Q: A methionine sits in a loop at this site on the acyl-CoA binding protein from Morchella, among helices bearing aromatic residues and lysines.

The target sequence is: MTSAEFDAAVTAVNSFKKMPSQDDALLFYAYFKTAKFGKPTDGRPGLFDMKGRYKYDAWAKAADELSPEEAQKKYIELYESKKADYEN

The starting minibinder, the first lead, is: SKVKRIIRQLIAKKREILEKIKDLLDELERLGSPLAEELREERDDLYRKVQRAKRKFRAGENPEAVLTELEELMFPIMENYNDVMEALKNQ

What kind of evidence is there?

A: All structures and binding outcomes here are computed, with no affinity measurements behind them.

Q: Which direction does predicted binding move with E79G in the binder's third helix?

A: Upward, so this design becomes the current lead. Glu79 makes a backbone hydrogen bond to the target's Gln22, while glycine only grazes Gln22 and Lys51. The binder shifts: its Phe75 gains the target's Ala25 and Tyr29, and its Thr68 hydrogen-bonds to the target's Lys36. That reseating may outweigh the contacts lost.

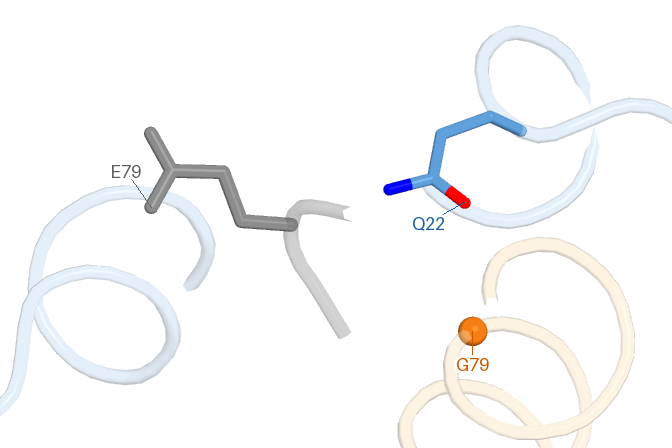
E79G near the target's Gln22, with the old binder laid onto the new pose, the old side chain gray, the new residue orange and target residues blue. Throughout, dashed lines are the polar contacts of just the one model drawn; only those that persist from model to model count as bonds in the text.

Q: Is F75Y, on the same helix, a neutral change for predicted binding?

A: No, it's highly detrimental. The binder's Phe75 nestles among the target's Ala25, Leu26, Tyr29, Tyr54 and Lys55. In a shifted pose, tyrosine instead lies against the target's Met19 and Pro20 and hydrogen-bonds to its Val13 backbone. The largely nonpolar pocket probably accommodates the hydroxyl poorly.

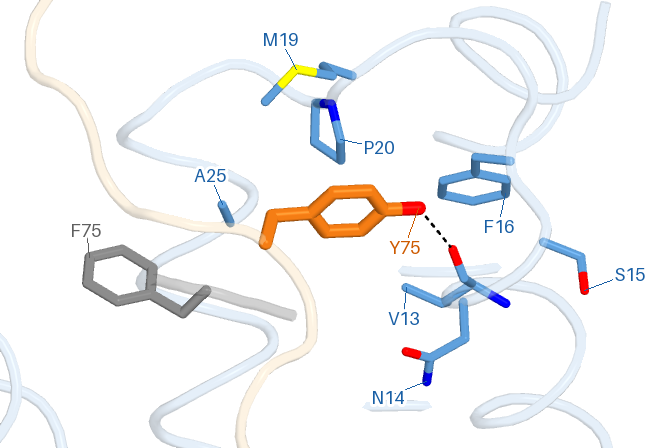
F75Y with the target's Val13, Met19, Pro20 and Ala25.

Q: How does the design with E71Q and M74H fare against the current lead?

A: It is predicted to fare far worse. Gln71 keeps the glutamate's contacts with the target's Val10 and Phe32. But where Met74 touches the target's Val13 and Asn14, histidine meets Tyr29 and hydrogen-bonds to Lys55. The binder moves, and its Phe75 loses the target's Leu26 and Tyr29. That displacement may explain the drop, though neither mutation can be singled out.

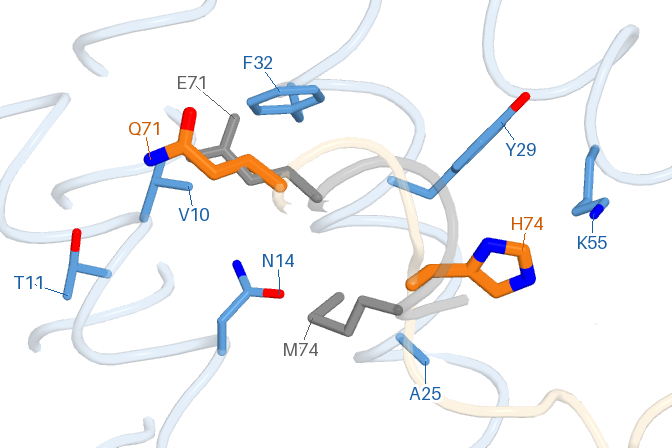
M74H and E71Q with the target's Val10, Asn14, Tyr29, Phe32 and Lys55.

Q: Is the design with F75L and Y81F predicted to bind worse than the current lead?

A: Yes, far worse, and it has no reliable placement on the target. Leucine removes the ring from the pocket by the target's Tyr29, while Y81F takes a hydroxyl from a residue touching the target's Met19. I suspect the lost ring, but the mutations come together.

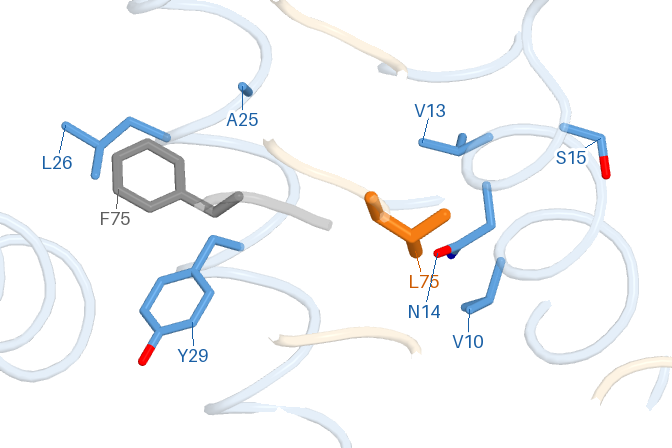
F75L laid onto the earlier design's pose, near the target's Ala25, Leu26 and Tyr29.

Q: Which way does predicted binding move with L70A and G79S?

A: Sharply downward, with no trustworthy binding arrangement. In the current lead, Leu70 only brushes the target's Asn14, and Gly79 its Gln22 and Lys51. Such faint contacts don't explain the loss. Shortening the leucine might weaken the binder's own helical packing, but that is conjecture.

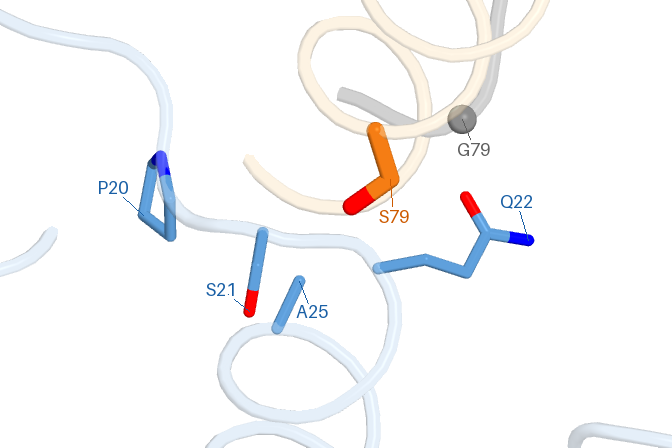
G79S laid onto the earlier design's pose, near the target's Pro20, Ser21, Gln22 and Ala25.

Q: Is M78K neutral as far as modelled binding goes?

A: No, it's very detrimental, leaving the binder's position uncertain. Met78, on the third helix, rests against the target's Met19, Pro20 and Ala25. Lysine probably puts a positive charge where this nonpolar patch cannot compensate for it.

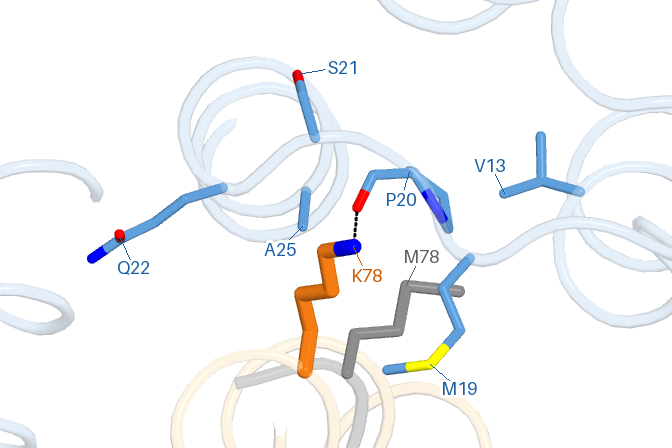
M78K with the target's Met19, Pro20, Gln22 and Ala25.

Q: How does the design with L10M and T68I compare with the current lead?

A: It fares much worse in the prediction. On the first helix, Met10 touches the target's Asn14 as leucine does. On the third, Ile68 keeps the target's Phe37 but loses threonine's contact and hydrogen bond with Lys36. The binder's Phe75 also trades the target's Tyr29 for Gln22. The missing hydroxyl is a plausible cause, though not an isolated one.

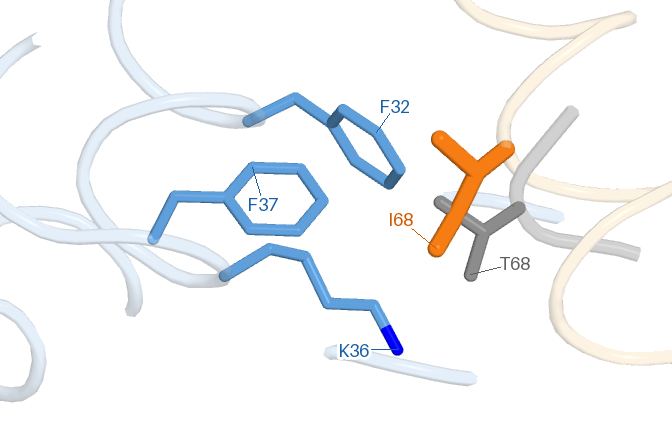
T68I with the target's Phe32, Lys36 and Phe37.

Q: Is the design with E72D and M78Q expected to bind worse than the current lead?

A: Yes, worse. Asp72, though shorter than glutamate, keeps the salt bridge to the target's Lys33. Gln78 retains methionine's contacts with the target's Met19 and Pro20 and hydrogen-bonds to the Pro20 backbone, but loses Ala25. These modest differences don't reveal which mutation is costly.

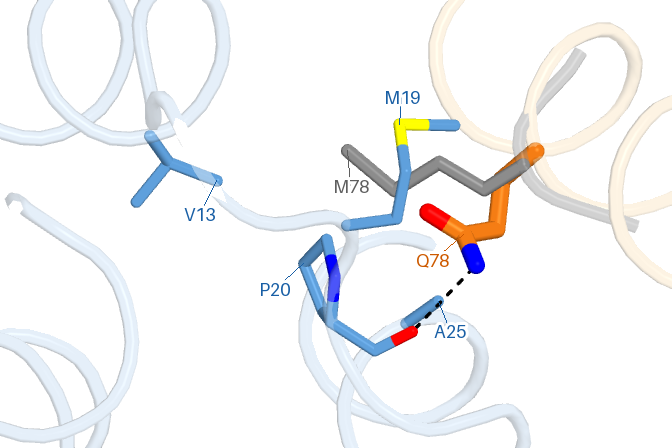
M78Q with the target's Val13, Met19, Pro20 and Ala25.

Q: Which direction does computed binding take with E72Q and Y81E?

A: Downward. Gln72 replaces the salt bridge to the target's Lys33 with a hydrogen bond and touches its Phe32 and Phe37. Glu81 still meets the target's Met19, but offers a charge instead of a ring. The binder's Ile17 loses that methionine, and its Phe75 loses the target's Tyr54. Either the lost charge pair or poorer cover of Met19 could matter.

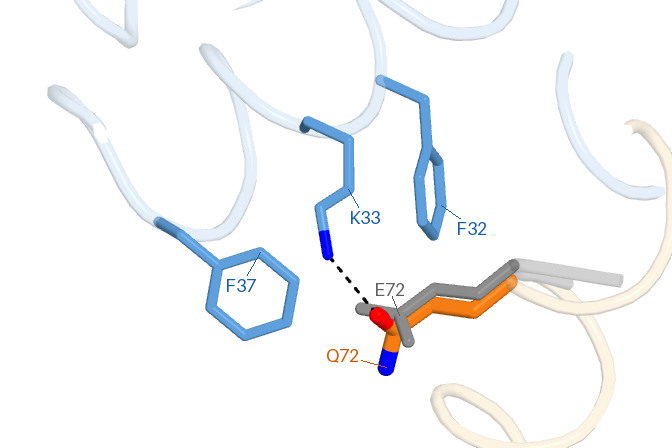
E72Q with the target's Phe32, Lys33 and Phe37.

Q: Are E42W and F75M together neutral for predicted binding?

A: No, they're severely detrimental, and no dependable complex emerges. Glu42, on the binder's second helix, forms a salt bridge with the target's Lys51, which tryptophan cannot make. Methionine lacks the flat ring that Phe75 sets against the target's Tyr29 and Tyr54. Both could contribute.

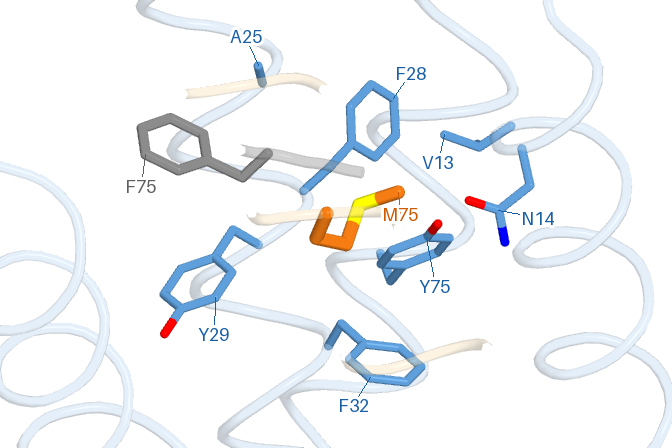
F75M with the target's Val13, Ala25, Phe28, Tyr29 and Phe32.

Q: How does the design with I6H and K13L, both in the first helix, fare against the current lead?

A: Far worse, by prediction. His6 skims the target's Thr11 just as isoleucine does, and Leu13 touches its Ser15 as lysine does. The binder's Phe75 loses the target's Tyr54, but the contacts hardly account for so large a drop.

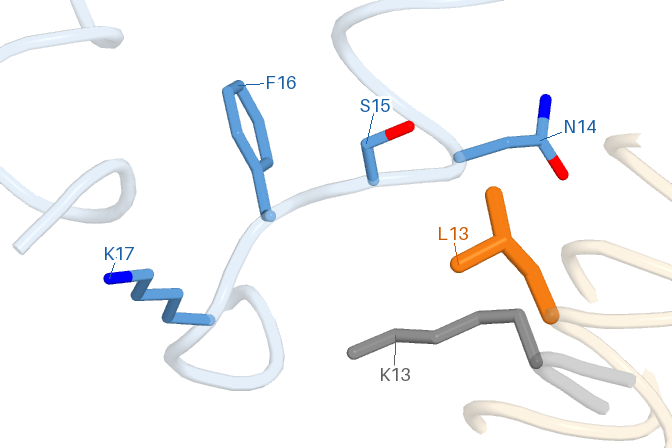
K13L with the target's Asn14, Ser15, Phe16 and Lys17.

Q: Is the P76D design predicted to bind worse than the current lead?

A: No, it's better, and it becomes the current lead. Pro76 has no lasting target contact, whereas aspartate forms a salt bridge with the target's Lys55. The binder's Glu42 packs less against the target's Lys51, but the new charge pair probably outweighs that. Removing a proline may also favor the third helix.

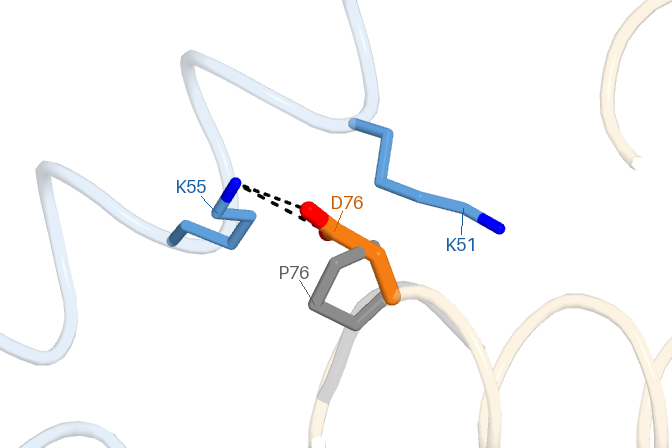
P76D with the target's Lys51 and Lys55.

Q: Which direction does predicted binding move with G79D?

A: Nowhere; it stays about flat, and Gly79 is retained. Glycine scarcely reaches the target's Lys51, while aspartate forms a salt bridge with it and hydrogen-bonds to the target's Gln22. Meanwhile the binder's Lys13 loses its hydrogen bond to the target's Phe16 backbone. Gains and losses may cancel.

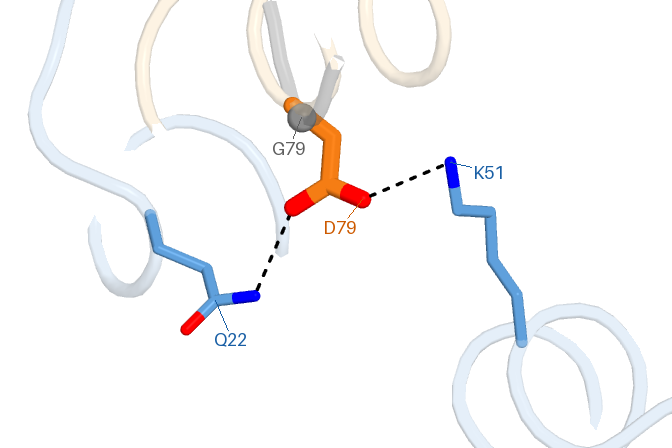
G79D with the target's Gln22 and Lys51.

Q: Is pairing M74H with M78Q neutral for modelled binding?

A: No, it's beneficial, and both pass into the current lead. His74 keeps methionine's contact with the target's Asn14 but gives up Val13. Gln78 covers the target's Met19, Pro20 and Ala25, like the methionine it replaces. The contacts don't explain the gain. Each mutation appeared earlier in a design that fared worse, so their partners, or the Asp76 now in the binder, may matter.

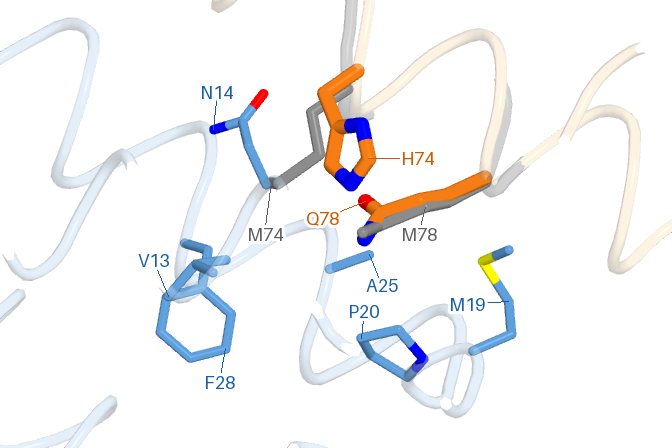
M78Q and M74H with the target's Val13, Asn14, Met19, Pro20 and Ala25.

Q: How does the N62D design compare with the current lead?

A: It is predicted to fare about equally, and is not carried forward. Position 62 lies in a binder loop, where neither asparagine nor aspartate keeps contact with the target. The added charge presumably has no partner within reach.

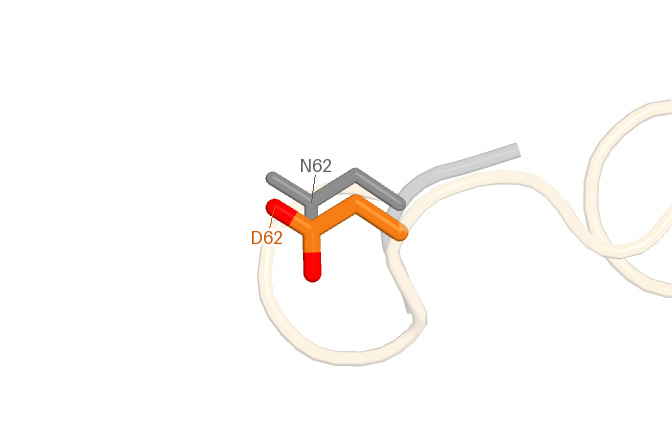
N62D, with no target residue close enough to be drawn.

Q: Is the design with K14Q and E71Q expected to bind worse than the current lead?

A: No, it's better, and it takes over as the current lead. The binder's Lys14 hydrogen-bonds to the target's Asn14; glutamine lets go, while the binder's His74 gains a hydrogen bond to that asparagine's backbone. Gln71 keeps the target's Val10 and Phe32, although the binder's Glu72 loses Phe37 and its Gln78 loses Ala25. The histidine's bond may help, but credit belongs to the pair of mutations.

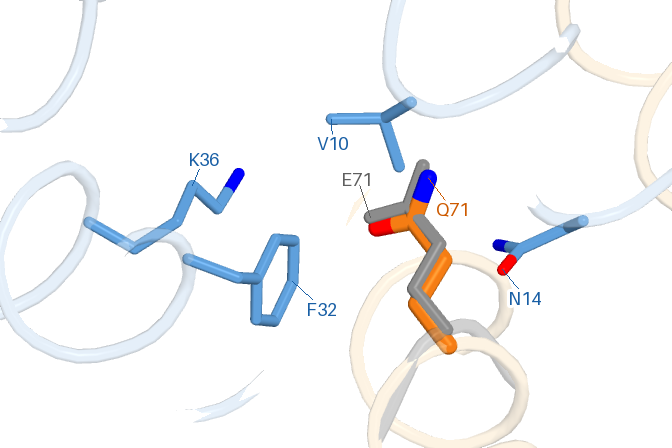
E71Q with the target's Val10, Asn14, Phe32 and Lys36.

Q: Which way does predicted binding move with E42D and R58E, in the second helix?

A: It stays roughly level, so neither is kept. Asp42 preserves the salt bridge to the target's Lys51, suggesting that either acid can reach it. Position 58 has no steady contact with the target as arginine or glutamate.

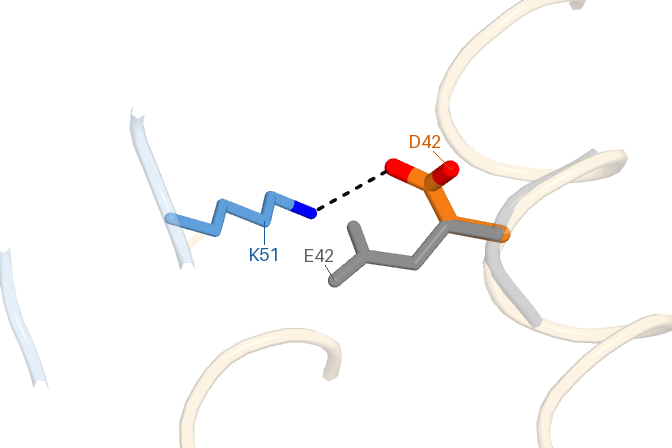
E42D with the target's Lys51.

Q: Which design is best overall?

A: The one carrying K14Q, E71Q, M74H, P76D, M78Q and E79G. It is predicted to bind far better than the start, with a confidently modelled interface.

Its sequence is: SKVKRIIRQLIAKQREILEKIKDLLDELERLGSPLAEELREERDDLYRKVQRAKRKFRAGENPEAVLTELQELHFDIQGNYNDVMEALKNQ

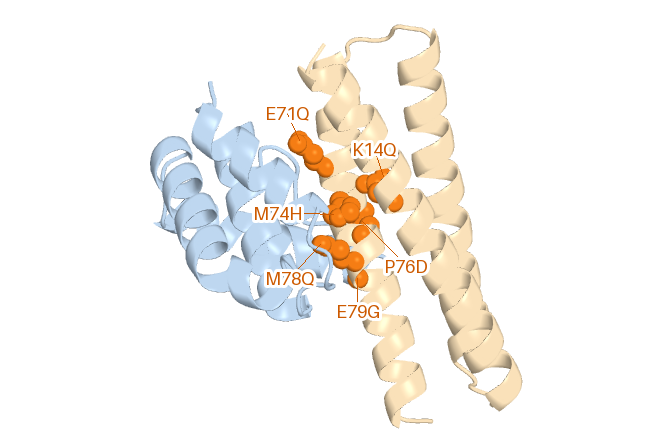
The whole final complex, with the target pale blue, the binder pale orange and side chains that differ from the start as orange spheres.

Q: What does this target want from a binder?

A: The predictions favor a third helix anchored by Phe75, against the target's Ala25, Leu26, Tyr29 and Lys55. Every design replacing that phenylalanine fares far worse, though only tyrosine is tried alone.

Around it, they favor acids facing the target's lysines: Glu72 for Lys33, Asp76 for Lys55, and Glu42 and Asp83 for Lys51. A further acid at binder position 79 adds no predicted benefit over glycine.

The target's Met19 is covered by the binder's uncharged Ile17, Gln78 and Tyr81. The binder's Thr68 meets the target's Phe37, and its Gln71 meets Val10 and Phe32. Hydrogen bonds to the target's backbone come from the binder's Lys13, His74 and Asn82, reaching Phe16, Asn14 and Pro20 respectively. His74, Gln78 and Gln71 are favored only in certain combinations.

The clearest things to avoid, by these predictions, are a hydroxyl on the ring at binder position 75, a lysine at 78, and polar contacts gained by pulling the anchor from its pocket.